Scientist: The target is a bacterial Peptidase A2 domain-containing protein, possibly just one domain of it.

Target sequence: MKIRIKNGLPYVSAMLVHHRQRVTLKNVLLDTGSAGTIFSMDKVAEIGLTYEPNDFVHRIRGVGGSEFVFTKRVEVLKVSKLKIEAFEIEIGAMNYGFDMDGIIGLDFLTQVGALIDLDRVELRSAS

Starting binder: GIRYSVRREESEDGQGLDIFIDITDEDGENLVVIGTFLKEGGEWVLDDVNFVYDPKMRKKLIKILKRIKKKVNELEAQTIAEAIKQLENQ

Predicted complex (target, then binder):
């Protein structure tokens, strides 16, 4: 998959499946500095990824402070040909003052064996 | 009716406190309001407020919060009051 460089930052498209419904998010930041994979609650609510009282809620800390997220296990997360099933994601408000649908973090990238090729500006499988 | 519960989590060093107010409305839609407090001079002082909620609730959040504010204790009431203030400024 080609990585889109936008304002000096790398973006990819991601597809989520939950409750046999799917959404494709086009402005997802590729971030090796994030331990978790996080999506905007406004962008994923339409496929039933909404807060429920038994969801695990925890604080994450990053650039610009801290925020709270809830976790869900999605049926599928796919970025190009890189796919994982039954994957835990975080969902939050993502009020970063910038138009962003989510963040692909190291949890996904290491589990799918991703290669980030900065010379060709592309994301692909190591295998 | 509207249901709610409150839980508290202190930081390991005892200098921070998170208060979670879980609310389920009459339509079964859910939110949590989270008040983050810092210990200053031996007292808890509200530092920040966060929301995690079903986006369908966005237009009725203030009304729900005003109803719950009347039923809760001091730190929860401070949390809810700040949440209302933030929502009114949007």
């Amino acid at each position: 998959m080609k990585i889109r460089i936008k304002n000096g930052l790398p973006y990819v498209s991601a597809m989520l499946v939950h409750h046999r419904q799917r959404v494709t998010l086009k402005n997802v930041l590729l971030d090796t500095g994030s331990a978790g994979t996080i999506f905007s609650m406004d962008k994923v609510a339409e496929i039933g990824l909404t807060y429920e009282p038994n969801d695990f809620v925890h604080r994450i800390r990053g650039v610009g402070g801290s925020e709270f997220v809830f976790t869900k296990r999605v049926e599928v997360l796919k970025v190009s040909k890189l796919k994982i099933e039954a994957f835990e994601i975080e969902i939050g408000a993502m009020n970063y003052g910038f138009d962003m649908d989510g963040i692909i973090g190291l949890d996904f990238l290491t589990q799918v064996g991703a290669l980030i090729d900065l010379d060709r500006v592309e994301l692909r499988s190591a295998s | 009716g509207i249901r709610y519960s409150v839980r508290r989590e202190e930081s390991e060093d005892g200098q921070g406190l998170d208060i979670f107010i879980d609310i389920t409305d009459e339509d079964g839609e859910n939110l949590v309001v989270i008040g983050t407090f810092l210990k200053e001079g031996g007292e808890w002082v509200l530092d920040d407020v966060n929301f995690v909620y079903d986006p369908k609730m966005r237009k009725k959040l203030i009304k729900i919060l005003k109803r719950i504010k009347k039923k809760v204790n001091e730190l929860e009431a401070q949390t809810i009051a700040e949440a209302i203030k933030q929502l009114e400024n949007q």

Colleague: All the structures and binding effects here are computed, not measured.

Scientist: The first mutant changes the binder's L to I at position 31 and I to F at position 34, both in strand 3. L31 grazes the target's Y51, and I34 rests against its F68. Does this retain, exceed or fall short of the starting design's predicted binding?

Colleague: It is predicted to fall far short, and no reliable bound arrangement emerges. A rigid ring at 34 may crowd the target's F68, though either change could be responsible.

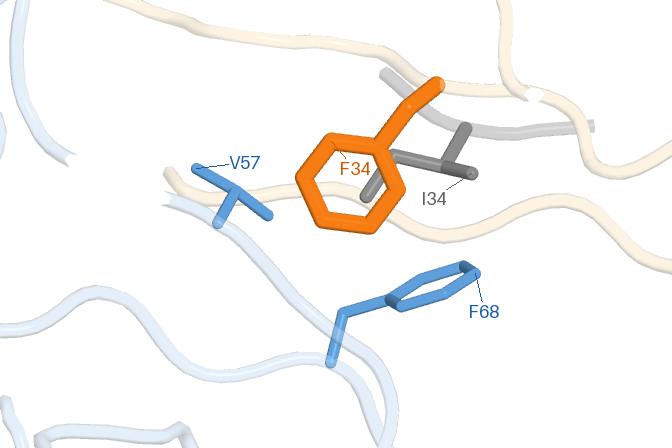
I to F at binder position 34, with the old side chain gray, the new one orange, and target V57 and F68 blue. Dashes in these pictures mark polar contacts in a single prediction; a bond that most other predictions lack is treated as absent in the text.

Scientist: Take I to K at position 34 alone, replacing that same contact with target F68. If it were built, would it beat the running best?

Colleague: Probably not; it is expected to fall well short. The binder has no dependable placement on the target. Lysine likely brings a charge to a spot where the target's aromatic ring suits a nonpolar partner.

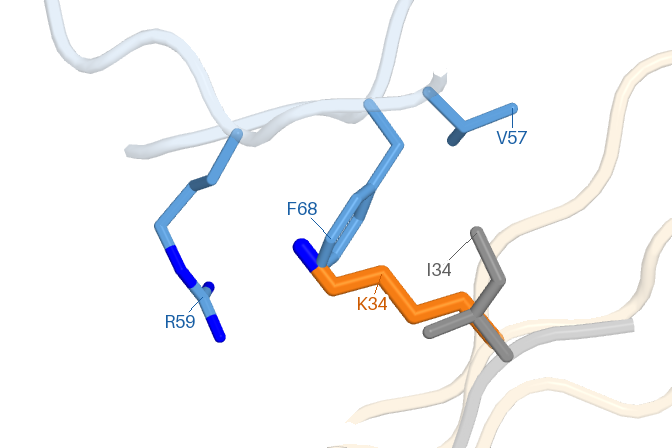
I to K at binder position 34, overlaid on the earlier pose, with target V57, R59 and F68.

Scientist: I'm thinking about I to Y at position 34, again opposite target F68. Worth it?

Colleague: Probably not; binding is predicted to fall sharply, with the docking left uncertain. Aromatic rings can stack, but only given room and a suitable angle, which this site may not offer.

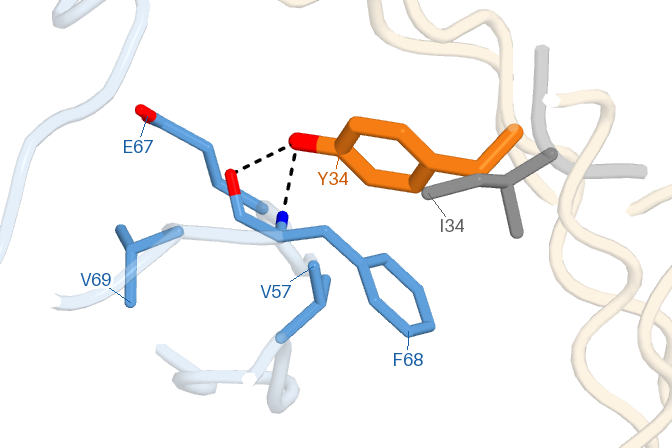
I to Y at binder position 34, with target V57, E67, F68 and V69.

Scientist: Binder I34 and N50, in strand 4, both lie against target F68. If I introduce I to L at position 34 and N to P at position 50, does binding go down?

Colleague: Yes, predicted binding drops steeply, and there is no trustworthy complex to inspect. Proline lacks a backbone NH and may disrupt the strand, while leucine branches differently from isoleucine. Their effects can't be separated here.

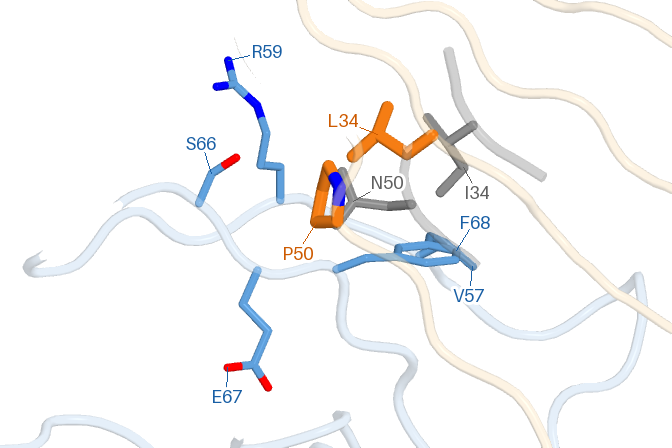
N to P at binder position 50 and I to L at 34, with target V57, R59, S66, E67 and F68.

Scientist: Now pair I to L at position 34, beside target F68, with D to A at position 18. The binder's D18, in strand 2, forms a salt bridge with target R59. Does the mutant match, exceed or trail the running best?

Colleague: It trails by a wide predicted margin, with no clear binding mode. Alanine cannot pair with arginine's charge, which is one plausible cost, but the leucine may contribute too.

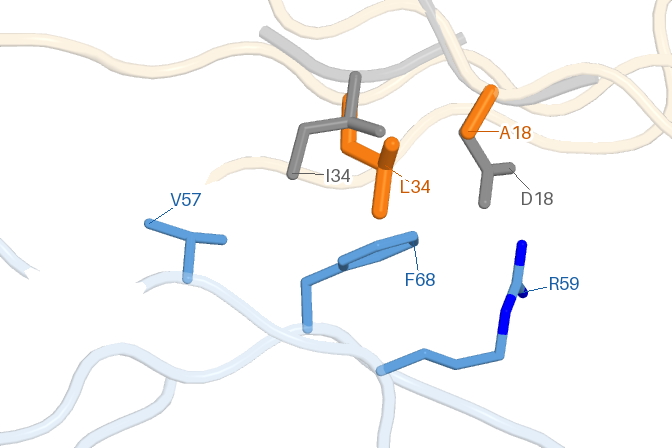
D to A at binder position 18 and I to L at 34, overlaid on the earlier pose, with target V57, R59 and F68.

Scientist: Binder L31 only brushes target Y51. Assuming a mutant with L to K at position 31 were built, would it be predicted to beat the running best?

Colleague: Probably not; it is expected to fall short, though less severely than the previous mutants. Its placement is uncertain. So marginal a contact hardly explains the loss; perhaps the leucine supports the binder's own fold.

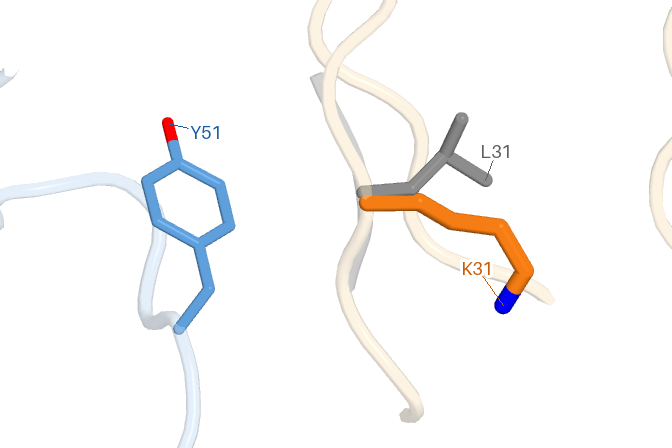
L to K at binder position 31, with target Y51.

Scientist: Next door, binder N30 sits against the target's loop residues Y51, E52 and P53. Is N to D at position 30 worth making?

Colleague: Probably not; a large loss of binding is predicted, and no convincing complex forms in the model. Aspartate has nearly the same shape but a negative charge, so repulsion from target E52 is a reasonable inference.

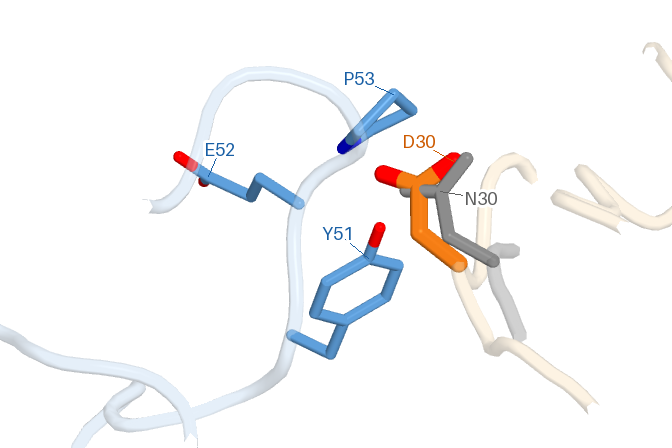
N to D at binder position 30, with target Y51, E52 and P53.

Scientist: Binder G35, in strand 3, has no consistent contact with the target. If I introduce G to A at position 35, does binding go down?

Colleague: Yes, it is expected to drop, and the bound position becomes unclear. Target contacts don't explain this. The added methyl group might fit poorly within the binder itself.

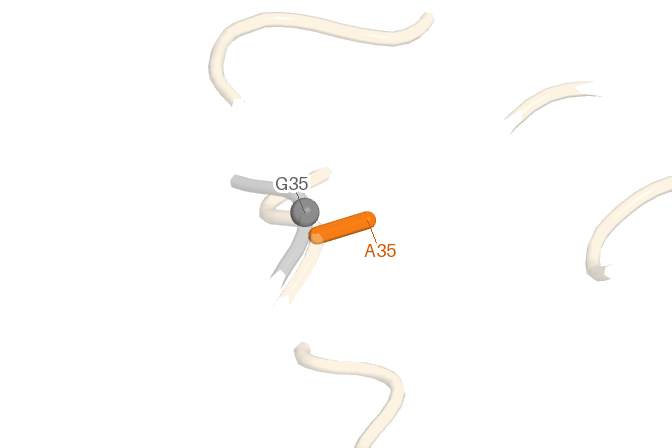
G to A at binder position 35, with no target residue near enough to draw.

Scientist: In strand 4, binder V52 touches the target's Y51, F68 and F70. With V to L at position 52, does binding retain its level, exceed it or fall short?

Colleague: It far exceeds it in the prediction, so this becomes the running best and L52 carries forward. The leucine meets target F68, V69, F70 and G92. With one more carbon and a longer reach, it probably fills a hydrophobic hollow that valine leaves partly empty.

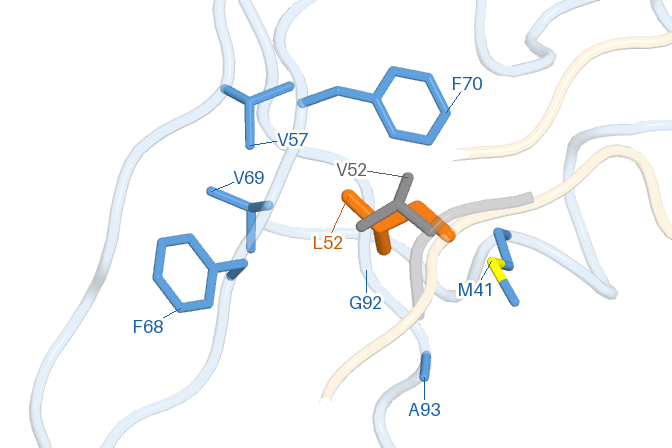
V to L at binder position 52, with target M41, V57, F68, V69, F70, G92 and A93.

Scientist: From there, take L to F at position 52, amid those same target residues, with I to L at position 34, next to target F68. Would that beat the running best?

Colleague: Probably not; it is predicted to be much weaker. Binder L34 still touches target F68, and F52 reaches target M41, Y51, F68, V69 and F70, but binder D54 loses target T50. The ring may nudge the adjoining binder loop away, or L34 may fit less well. Touching more residues need not mean fitting better.

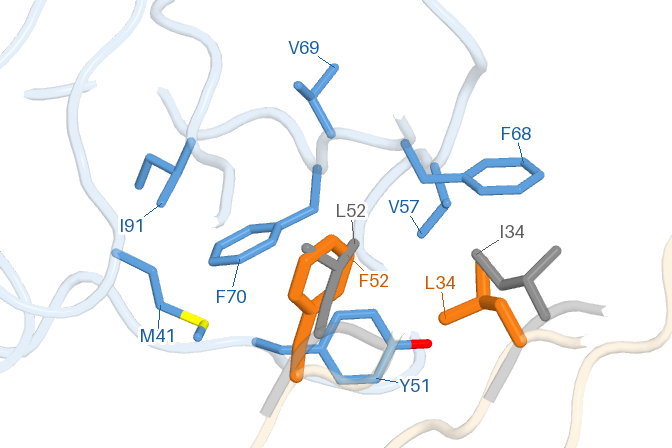
L to F at binder position 52 and I to L at 34, with target residues including M41, Y51, F68 and F70.

Scientist: What about I to A at position 34 by itself, trimming the side chain that meets target F68? Worth it?

Colleague: Probably not; computed binding falls a long way, with no well-defined docking. Alanine is presumably too short to cover the ring. Since tyrosine and lysine also fare poorly alone, this position seems to need both nonpolar character and a particular size.

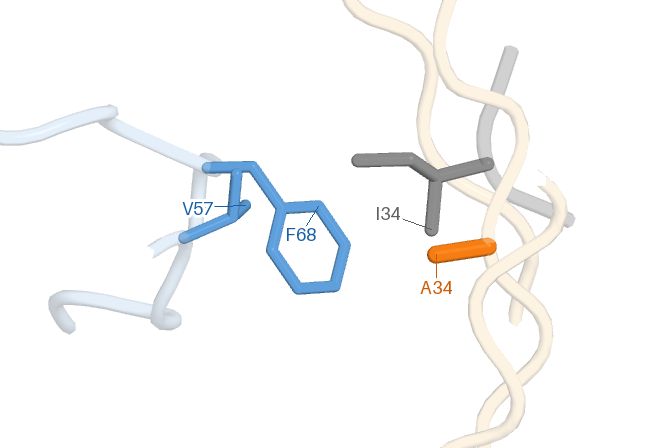
I to A at binder position 34, with target V57 and F68.

Scientist: Binder N50 leans on target F68, and L52 on target F68, V69, F70 and G92. If I introduce N to S at position 50 and L to V at position 52, does binding go down?

Colleague: Yes, a large drop is predicted. S50 keeps the contact with target F68, but V52 reaches only target Y51 and F70. Undoing the leucine's gain likely accounts for much of this, leaving serine's share unknown.

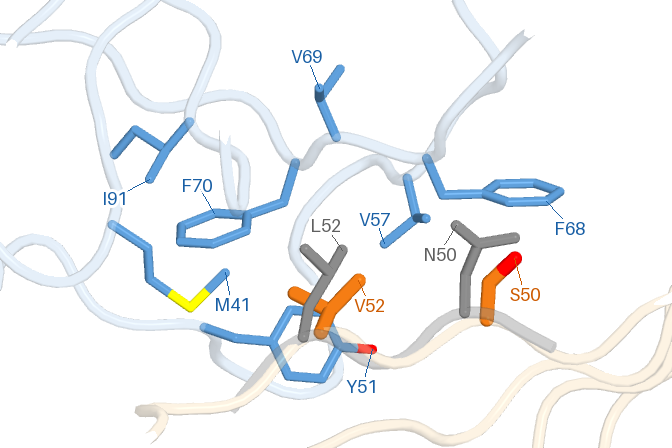
L to V at binder position 52 and N to S at 50, with target residues including Y51, F68, V69 and F70.

Scientist: Consider N to H at position 30, against target Y51, E52 and P53, plus I to V at position 34, against target F68. Does that keep, surpass or fall short of the running best's binding?

Colleague: It falls far short in the model. Both new residues keep those partners, and binder D18 gains target F68. However, binder Y53 and P55 lose target M41 and A45 respectively, and binder R58 loses its salt bridge to target D42. That suggests the binder tilts, through either change or both.

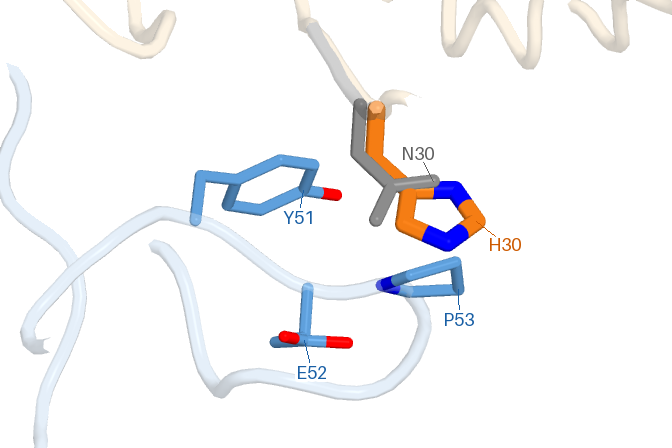
N to H at binder position 30, with target Y51, E52 and P53.

Scientist: The binder's loop residue Y53 lies against target M41. Assuming Y to L at position 53 were built, would it beat the running best?

Colleague: Probably not; they are predicted to be about even, so Y53 stays. L53 still meets target M41, and binder L52 picks up target Y51. The methionine seems content with a nonpolar neighbor, with or without a ring and hydroxyl.

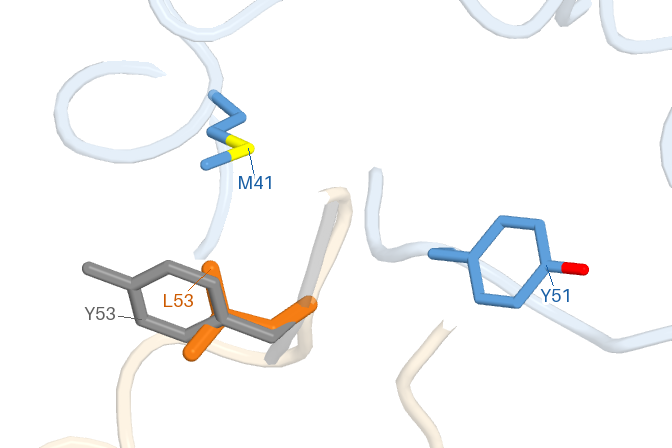
Y to L at binder position 53, with target M41 and Y51.

Scientist: I'm considering D to L at position 18, the salt-bridge partner of target R59, with I to V at position 34, by target F68. Worth it?

Colleague: Probably not; binding is expected to fall heavily, and the complex is too uncertain to read contacts from. Leucine offers the arginine no countercharge, and valine offers the ring less surface. Either could matter.

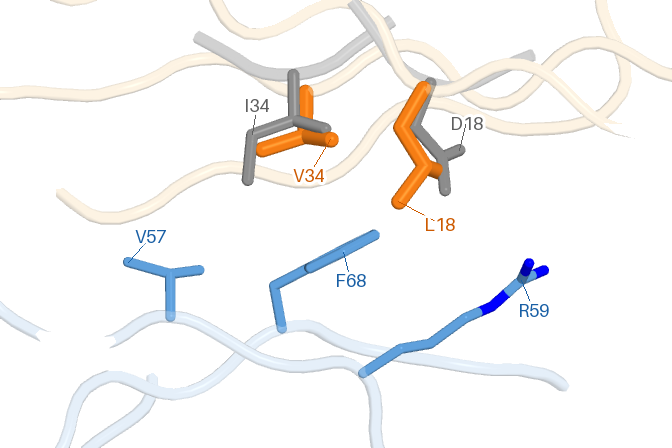
D to L at binder position 18 and I to V at 34, with target V57, R59 and F68.

Scientist: Binder R7, in strand 1, just skims target V57. If I introduce R to Y at position 7, with I to V at position 34 facing target F68, does binding go down?

Colleague: Yes, modelled binding drops greatly. Y7 makes no lasting target contact, while binder V34 stays on target F68 and binder D18 joins it there. Those contacts don't explain the loss. Every mutant with V34 fares poorly, which casts suspicion on valine, but it never appears alone.

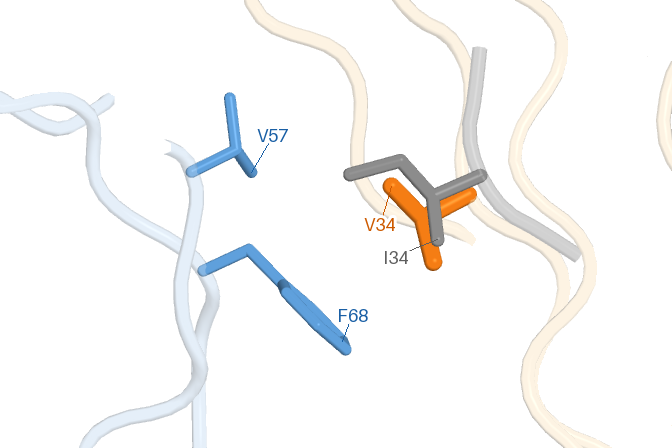
I to V at binder position 34, with target V57 and F68.

Scientist: In strand 4, binder N50 contacts target F68, and binder F51 scarcely reaches target M41. With N to M at position 50 and F to I at position 51, does the mutant equal, exceed or fall short of the running best?

Colleague: It is predicted to fall well short. M50 lies along target E67 and F68, I51 still only grazes target M41, and binder D18 gains target F68. The contacts show no obvious cause. A long, nonpolar methionine may suit this site less than asparagine, but neither change is isolated.

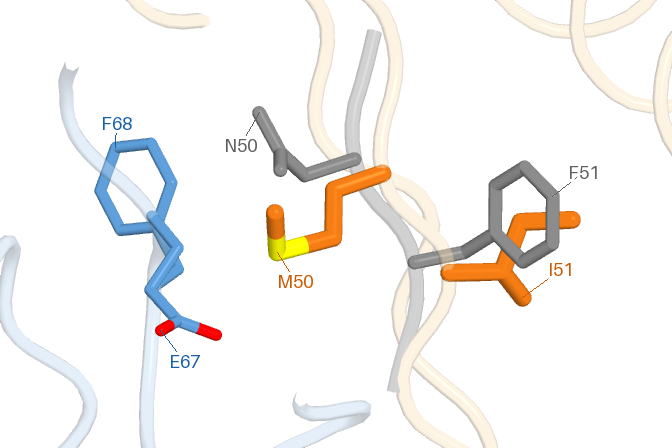
N to M at binder position 50 and F to I at 51, with target E67 and F68.

Scientist: Suppose F to I at position 51, near target M41, comes with V to L at position 32, where the binder's strand 3 meets target Y51. Would that beat the running best?

Colleague: Most likely, yes. Predicted binding improves, and both changes are kept. L32 spans target Y51 and V57, while I51 remains at the fringe of target M41. Binder N50 gains a hydrogen bond to the backbone of target F68, and binder D18 now touches that residue too. Binder L52 gains target Y51 and loses V69, and the salt bridge from binder R58 to target D42 disappears. The longer L32 plausibly extends the hydrophobic packing, though the credit belongs to the pair.

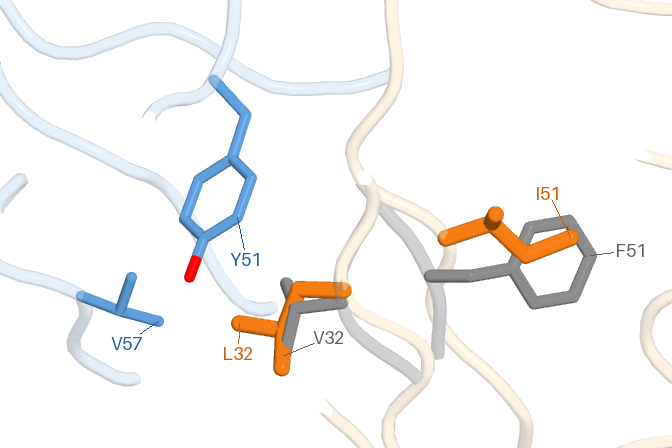
V to L at binder position 32 and F to I at 51, with target Y51 and V57.

Scientist: Which design ranks highest overall?

Colleague: The one with V to L at position 32, F to I at position 51 and V to L at position 52. It is predicted to bind far better than the start, with a confidently modelled interface.

Final binder: GIRYSVRREESEDGQGLDIFIDITDEDGENLLVIGTFLKEGGEWVLDDVNILYDPKMRKKLIKILKRIKKKVNELEAQTIAEAIKQLENQ

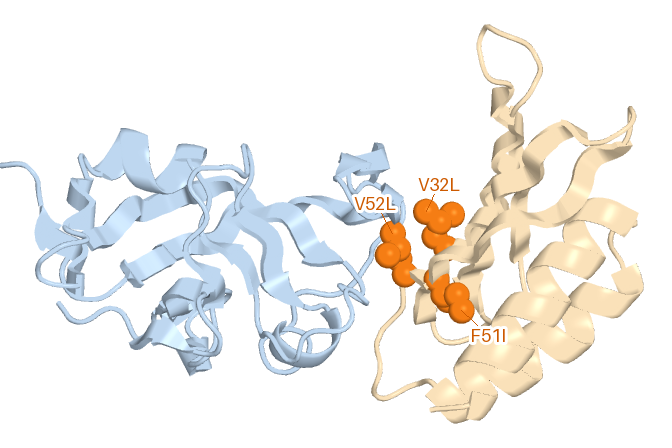
The whole final complex, with the target pale blue, the binder pale orange, and side chains that differ from the start as orange spheres.

Scientist: So what does this target want from a binder?

Colleague: The predictions favor closely fitted aliphatic side chains over the target's M41, Y51, V57, F68 and F70. On the binder, that means leucine at 52, isoleucine at 34, and leucine at 32 in company with isoleucine at 51. Position 53 accepts tyrosine or leucine.

Around that core, they favor keeping the polar partners: binder D18 for target R59, binder N30 for the target loop at Y51 and P53, and binder N50 for the backbone of target F68. Binder F20 also touches target F68, and binder D22 hydrogen-bonds to target Y51, though neither is varied.

They disfavor alanine, lysine or tyrosine at binder position 34, aspartate at 30, lysine at 31 and alanine at 35. Phenylalanine at 52, other replacements at 34, and replacements at 18 or 50 also look unfavorable, but that evidence comes only from paired changes.